# Side-chain swaps in a nanobody against a Trypanosoma A/B barrel protein

The target is a stress-response A/B barrel domain-containing protein from Trypanosoma. Its binding site combines a helical stretch, the loop that follows it and nearby strand residues. The binder is a nanobody (VHH) of 122 residues, with three binding loops, CDR1 to CDR3.

Target sequence: MSAKMCHVVMFALDATKFAANLPGSELQRHLKLLRETVPGLLEINMGPTGTDLFPGYVDCSGGFTHCLVSKHTDVKALQEYVAHPNHVTFAELLKASYSKPPIRVDFELKE

Starting nanobody: EVQLVESGGGLVQPGGSLRLSCAASGFTFSYYYMSWVRQAPGKGLEWIGEIYPLGRTDYNPSLKSLVTISRDNSKNTLYLQMNSLRAEDTATYYCTADFLGGGGFGGDFDYWGQGTTVTVSS

In silico complex, binder last:
């Protein structure tokens, strides 16, 4: 039985390109579509990095503007997510919006 | 194991055209962002452009009018068409692959070919 997988990507998205490629509610529409169509996707969330969450907060985001976190039932489910047409379409829109290379980390979730 | 093998290089006259190919194996070609990069003798690497899994292309603005990148996912092959070649286009041309698409922004490419040499000379 394979372990659950956590998938994390830090994006640096150019604000003008991002607004053009994913205007209005399109980001949330893509995330909803992935939740509804991708087998083994337990959760997926993406949002802007926090910069001033409380007095004295130090921004350690390293120039990255957004973070995506997803959880998958196993490694096979992560592989199927990567290959899924709805993911490929979404990923291309993010790629078209990059201002510097993203960072990705995948790790096993122990429960 | 992953292989990227470029071909189609050689000697060409100024004003001529040339088509380079890159045969890919050992990974799922259709999931990767593919790029062409060149290095003129004694110079640094110059990114030519890229093609997305679904066929969108982005080019180095200084080369956009001279090159066309295409891919055939059914043949696992990347192409570079070059027209109106000039002496400054003399270089080694590399095929690259990158899963996240960050390579054109100064990131590393996941895989590199060995390169094919193009010489533009009268």
């Amino acid at each position: 039985m394979s372990a659950k997988m956590c998938h994390v990507v830090m994006f640096a998205l150019d604000a003008t390109k991002f607004a053009a490629n994913l205007p209005g509610s399109e980001l949330q529409r893509h995330l909803k579509l992935l939740r509804e169509t991708v087998p083994g996707l337990l959760e997926i969330n993406m949002g802007p990095t926090g910069t001033d969450l409380f007095p004295g907060y130090v921004d350690c985001s390293g120039g990255f503007t957004h973070c995506l976190v997803s959880k998958h039932t196993d490694v096979k489910a992560l592989q199927e997510y990567v290959a899924h047409p709805n993911h490929v379409t979404f990923a291309e829109l993010l790629k078209a919006s990059y201002s510097k290379p993203p960072i990705r980390v995948d790790f096993e979730l122990k429960e | 194991e992953v292989q990227l093998v470029e071909s189609g290089g050689g000697l060409v006259q100024p004003g001529g055209s040339l088509r380079l190919s890159c045969a890919a194996s050992g990974f799922t070609f259709s999931y990767y962002y593919m790029s062409w990069v060149r290095q003129a003798p004694g110079k640094g690497l110059e990114w030519i452009g890229e093609i997305y899994p679904l066929g969108r292309t982005d080019y180095n603005p200084s080369l956009k009018s001279l090159v066309t990148i295409s891919r055939d996912n059914s043949k696992n092959t990347l192409y570079l068409q070059m027209n109106s070649l000039r002496a400054e286009d003399t270089a080694t041309y590399y095929c690259t692959a990158d899963f996240l698409g960050g390579g054109g922004f100064g990131g590393d490419f996941d895989y590199w070919g060995q390169g094919t040499t193009v010489t533009v000379s009268s």

All structures and changes in binding here are computed, not measured. Residues are numbered sequentially along each chain, without an antibody numbering scheme. Each mutant carries one swap and is compared with the parent, the best design up to that point.

## Y52F

Binder Tyr52, in CDR2, rests against target Glu92, Lys95 and Ala96. Y52F may render the binder far less potent than the parent, according to the prediction. The mutant cannot be placed reliably on the target, and the parent stays. Only a hydroxyl is removed, and it had no modelled hydrogen bond to the target, so the contacts do not explain the loss.

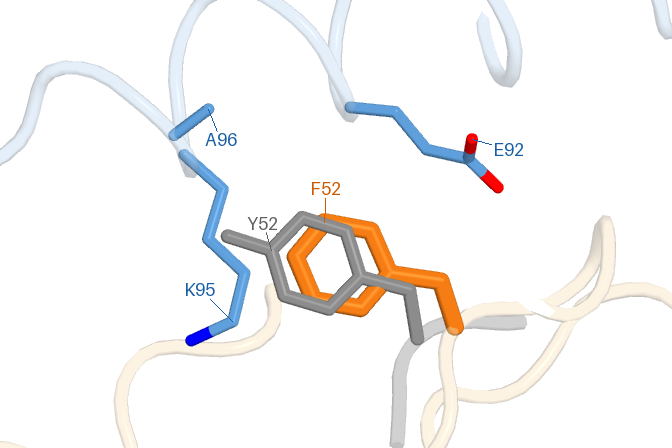
Y52F, with the old side chain in gray, the new one in orange and target Glu92, Lys95 and Ala96 in blue. Only one of the repeated predictions is pictured each time, with dashes for its possible hydrogen bonds; a bond that most other predictions lack is treated as absent in the text.

## Y31G

In CDR1, binder Tyr31 leans on target Ala83. If Y31G is made, binding is predicted to be better, and this mutant becomes the parent.

Gly31 only grazes target Val82, Ala83 and Val88, but its neighbours gain contacts. Binder Thr28 now packs against target Gln79 and hydrogen-bonds to its backbone, while binder Tyr32 meets target Val82. Removing the bulky ring may let the loop settle closer to the helix.

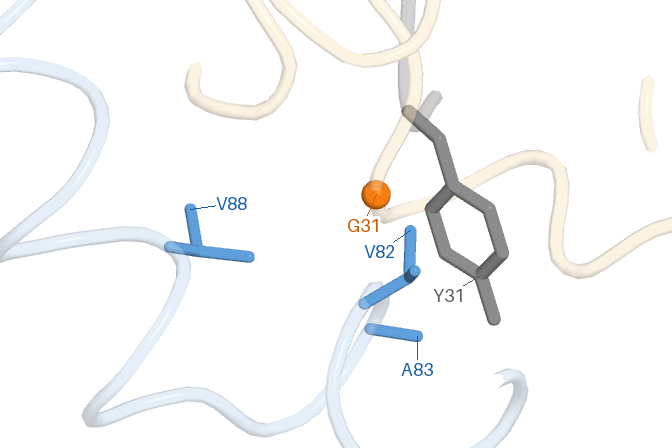
Y31G beside target Val82, Ala83 and Val88.

## Y52I

In this parent, binder Tyr52 touches target Glu92 and Lys95. Swapped in, Y52I impairs predicted binding and is dropped.

Ile52 retains only the Glu92 contact. Binder Tyr33 gains packing and a hydrogen bond with that glutamate, but binder Leu54 loses its backbone hydrogen bond to it. A short, branched side chain probably covers this surface less well than tyrosine.

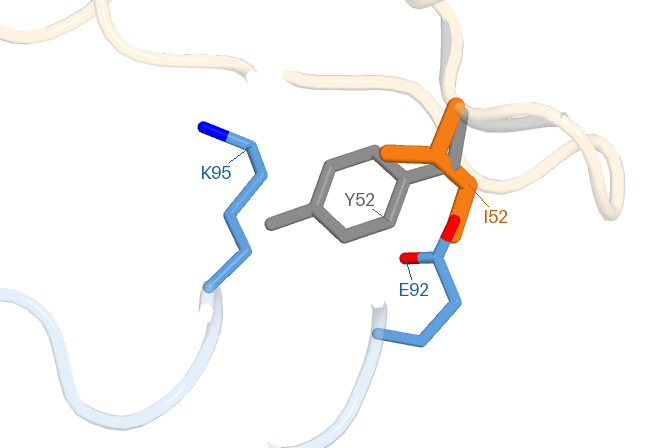
Y52I with target Glu92 and Lys95.

## P53S

Binder Pro53, in CDR2, sits against target Val88. The P53S variant is expected to bind less tightly than the parent, so proline stays.

Ser53 makes only faint contact with target Val88 and Glu92, and binder Thr28 loses its hold on target Gln79. Proline offers a nonpolar ring and a restrained backbone, and losing these may shift the nanobody enough to disturb CDR1.

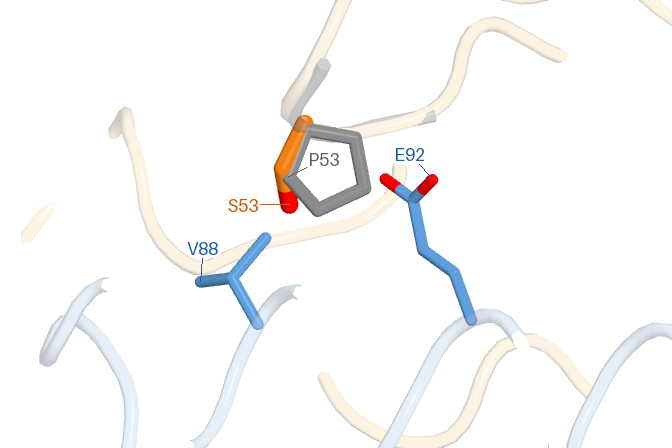
P53S near target Val88 and Glu92.

## Y52P

This swap replaces the binder's Tyr52 ring, which lies on target Glu92 and Lys95, with proline. The prediction is that Y52P binds far less tightly than the parent, and it is set aside. No dependable bound arrangement emerges. Proline removes the aromatic surface and restricts the backbone directly before Pro53, which could distort CDR2.

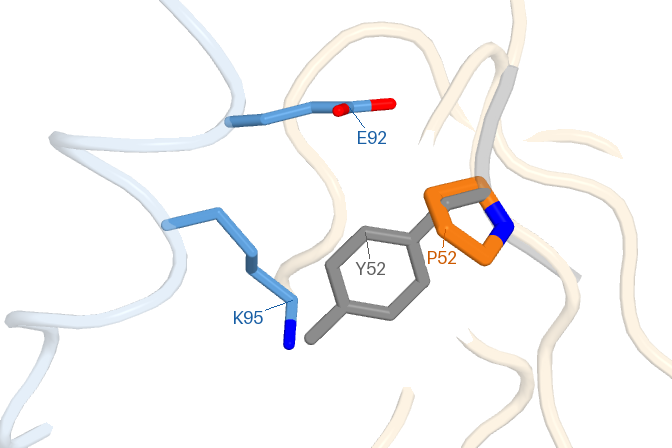
Y52P alongside target Glu92 and Lys95.

## S30Q

Binder Ser30, in CDR1, just brushes target Ala83 and Val88. The S30Q variant probably binds about equally, as modelled, and the parent is unchanged. The longer glutamine does pack against Ala83, but a small contact may only repay the cost of ordering a flexible side chain.

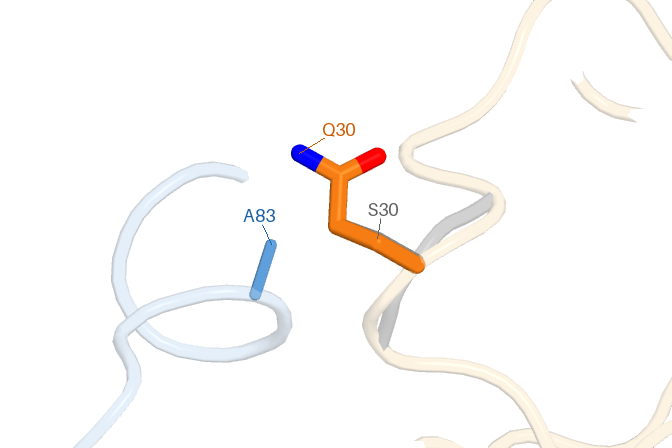
S30Q next to target Ala83.

## F105W

In CDR3, binder Phe105 contacts target loop residues Tyr98 and Pro101. F105W is predicted to leave the binder about as potent as the parent, and it is not kept. Trp105 preserves both contacts and adds target Ser99. The loop seems to accept a larger ring without rewarding it.

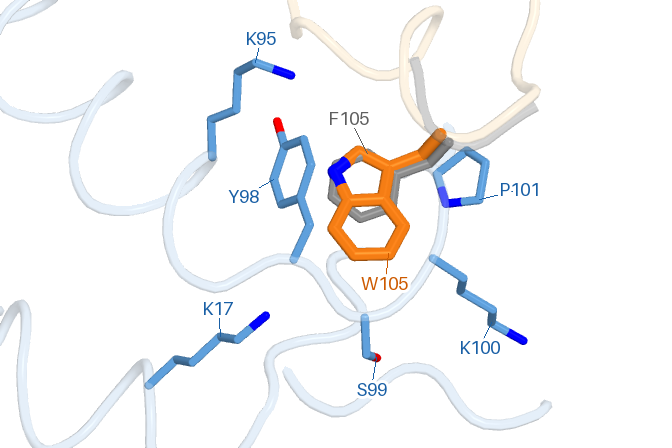
F105W with target Lys17, Lys95, Tyr98, Ser99, Lys100 and Pro101.

## Y33F

Binder Tyr33, in CDR1, lies against target Lys95. If Y33F is made, binding is expected to be better, and the swap is carried forward with Y31G.

Phe33 packs against target Glu92 as well as Lys95, and binder Phe105 picks up target Ser99. Glutamate and lysine both have nonpolar stems beneath their charged tips. A ring with no hydroxyl to accommodate may fit those stems more comfortably at this position.

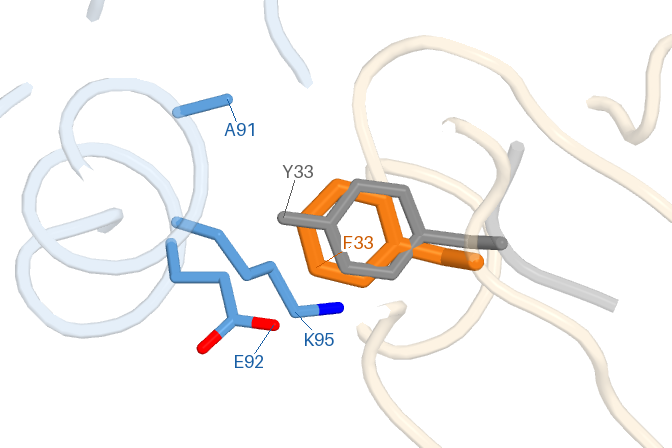
Y33F beside target Ala91, Glu92 and Lys95.

## Y52R

Binder Tyr52 still spans target Glu92 and Lys95. Introduced into the parent, Y52R impairs computed binding and is discarded.

Arg52 touches Glu92 without a modelled salt bridge, and the Lys95 contact disappears. A flexible, positive side chain may be a poor substitute for a ring beside that lysine, even with an opposite charge nearby.

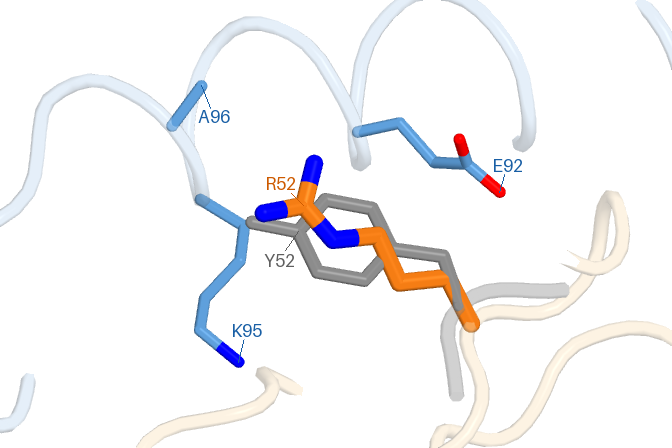
Y52R near target Glu92, Lys95 and Ala96.

## Y52W

Here tryptophan replaces binder Tyr52 over target Glu92 and Lys95. By prediction, the Y52W variant should bind far more tightly than the parent, and it becomes the new parent.

Trp52 holds both contacts and extends to target Ala96, although binder Phe105 loses contact with Lys95. The broad indole probably covers the helix more fully. Like tyrosine, it pairs an aromatic face with a polar group, a combination missing from phenylalanine, isoleucine, proline and arginine. That may matter, though no hydrogen bond from it to the target appears.

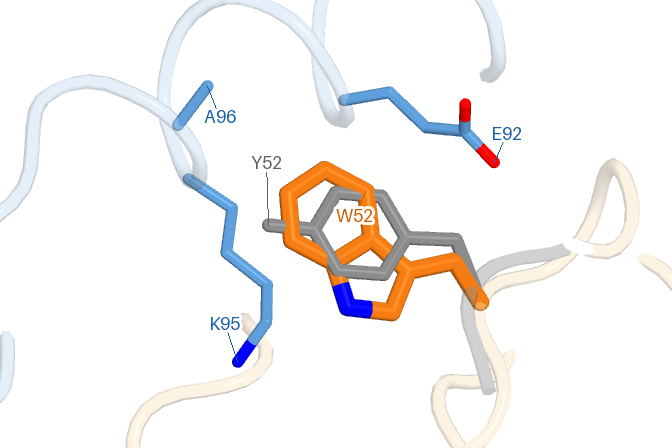
Y52W with target Glu92, Lys95 and Ala96.

## D108E

Binder Asp108, in CDR3, has no lasting contact with the target. The D108E variant is computed to bind about as tightly as the parent, so aspartate remains. Glu108 also makes no stable contact, and lengthening the side chain while keeping its charge presumably changes little.

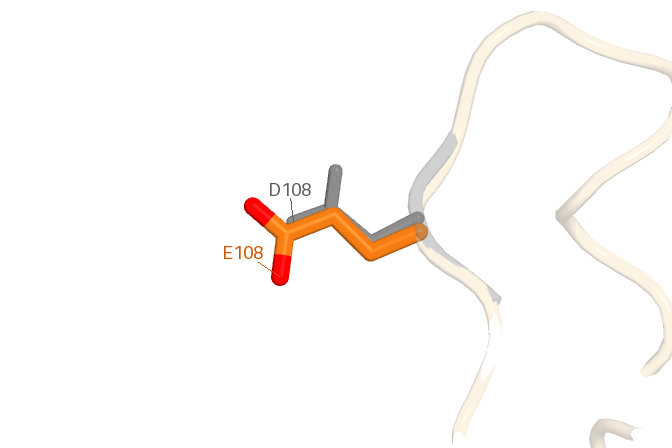
D108E, with no target residue close enough to draw.

## G55Y

Binder Gly55, in CDR2, does not consistently touch the target. The G55Y variant binds about equally in the prediction and is not adopted. Tyr55 merely skims target Glu92, which suggests that most of the added ring lies outside the interface.

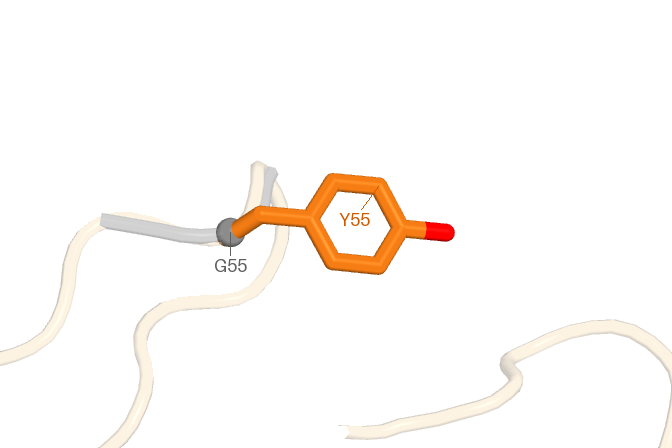
G55Y, with no target residue within drawing range.

## L100Y

Binder Leu100, in CDR3, nestles against target Val9, Pro102 and Arg104 and forms a backbone hydrogen bond with target Tyr98. L100Y may leave predicted potency about equal to the parent's, and leucine is retained.

Tyr100 keeps the backbone bond and the Val9 contact. It exchanges Pro102 and Arg104 for packing against target Phe11 and His87 and a hydrogen bond to target His7. The gains and losses plausibly cancel.

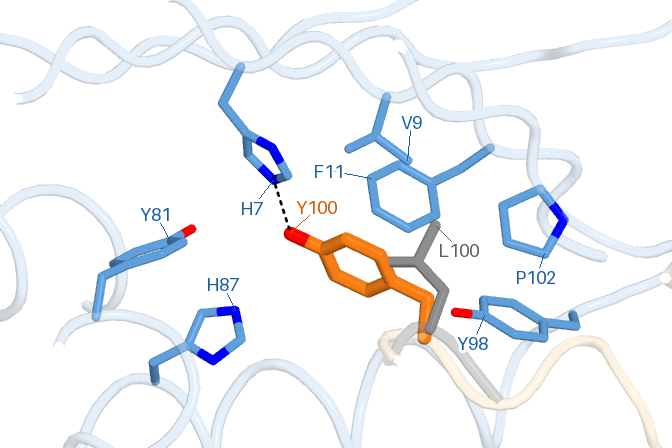
L100Y among target His7, Val9, Phe11, Tyr81, His87, Tyr98 and Pro102.

## F99P

Binder Phe99, also in CDR3, presses against target His7, Val82, His87 and Arg104. If F99P is made, modelled binding is better, and this mutant takes over as the parent.

Pro99 only lightly touches Val82 and Arg104, so direct contacts do not account for the improvement. Proline might hold CDR3 in a shape that suits the neighbouring residues, but this is conjecture.

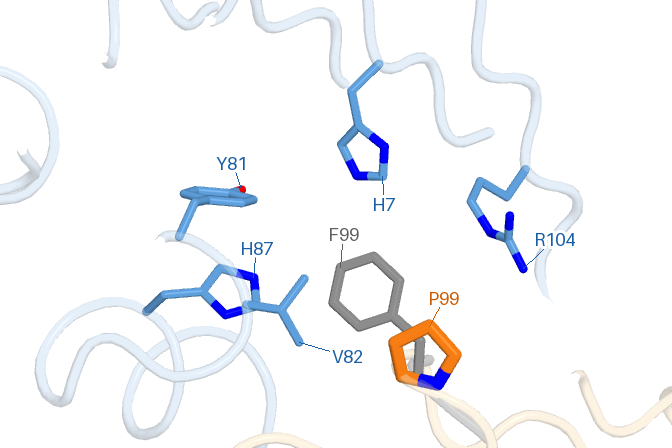
F99P with target His7, Tyr81, Val82, His87 and Arg104.

## L54E

In CDR2, binder Leu54 packs against target Val88 and Glu92 and makes a backbone hydrogen bond to Glu92. Swapped into the parent, L54E severely impairs predicted binding and is rejected.

The mutant has no trustworthy placement from which to read contacts. A likely cause is that the swap puts a negative charge beside Glu92 while taking a nonpolar partner away from Val88.

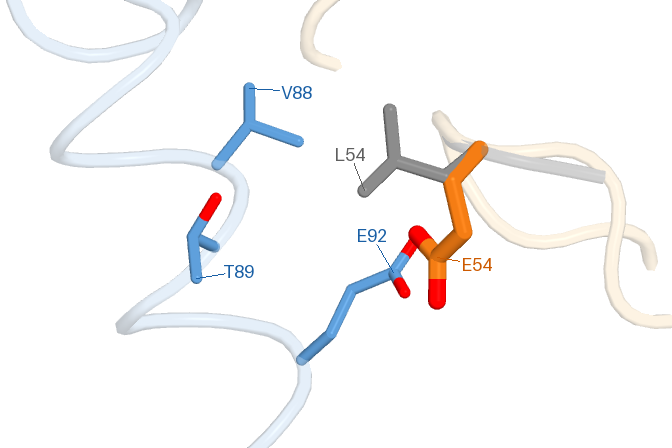
L54E laid onto the parent's pose, with target Val88, Thr89 and Glu92.

## F105W in the updated parent

Binder Phe105 now lies along target Tyr98, Ser99, Lys100 and Pro101. The F105W variant is expected to bind about as well as the parent, so phenylalanine stays. Trp105 touches the same residues, again suggesting that either ring serves this loop.

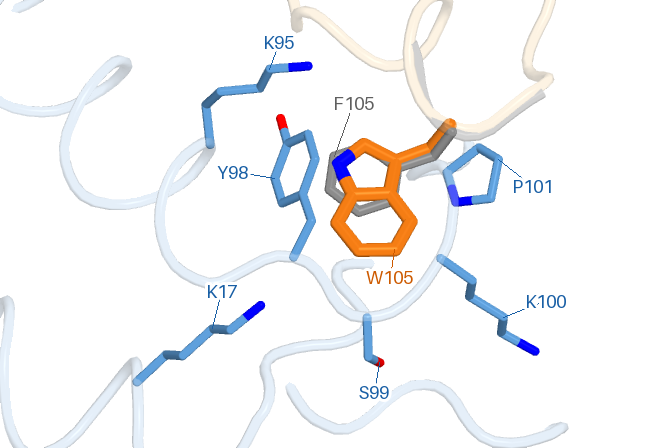
F105W beside target Lys17, Lys95, Tyr98, Ser99, Lys100 and Pro101.

## Y31G/Y33F/Y52W/F99P

The best design overall carries Y31G/Y33F/Y52W/F99P. It is predicted to bind far better than the starting nanobody, and its interface is modelled with confidence.

Its sequence: EVQLVESGGGLVQPGGSLRLSCAASGFTFSGYFMSWVRQAPGKGLEWIGEIWPLGRTDYNPSLKSLVTISRDNSKNTLYLQMNSLRAEDTATYYCTADPLGGGGFGGDFDYWGQGTTVTVSS

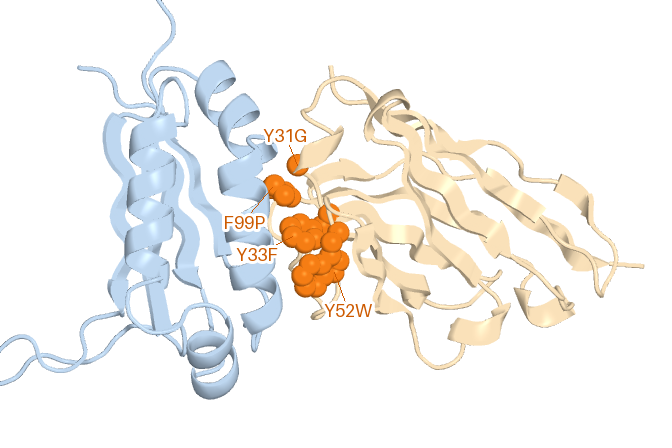
The whole final complex, with the target in pale blue, the binder in pale orange and side chains that differ from the start as orange spheres.

## What this target wants from a binder

The predictions favor broad ring packing on the target helix around Glu92, Lys95 and Ala96. Of the residues tried, tryptophan does best at binder position 52 and phenylalanine at 33. Nonpolar Pro53 and Leu54 of the binder cover target Val88 and Glu92. Polar links complete this patch: a backbone hydrogen bond from Leu54 to Glu92, and a salt bridge from binder Glu50 and a backbone hydrogen bond from binder Gly101 to Lys95.

At the target's loop and strands, the models accept leucine or tyrosine at binder position 100, each with a backbone bond to target Tyr98, and phenylalanine or tryptophan at 105. Binder Asp110 also pairs with target Arg104 in the best design, though no swap tests it. Glycine at 31 and proline at 99 are favored despite touching little, perhaps because they help position their loops, including binder Thr28 against target Gln79.

The predictions argue against phenylalanine, isoleucine, proline or arginine at binder position 52, serine at 53 and glutamate at 54. The larger side chains tried at 30, 55 and 108 bring no clear predicted benefit.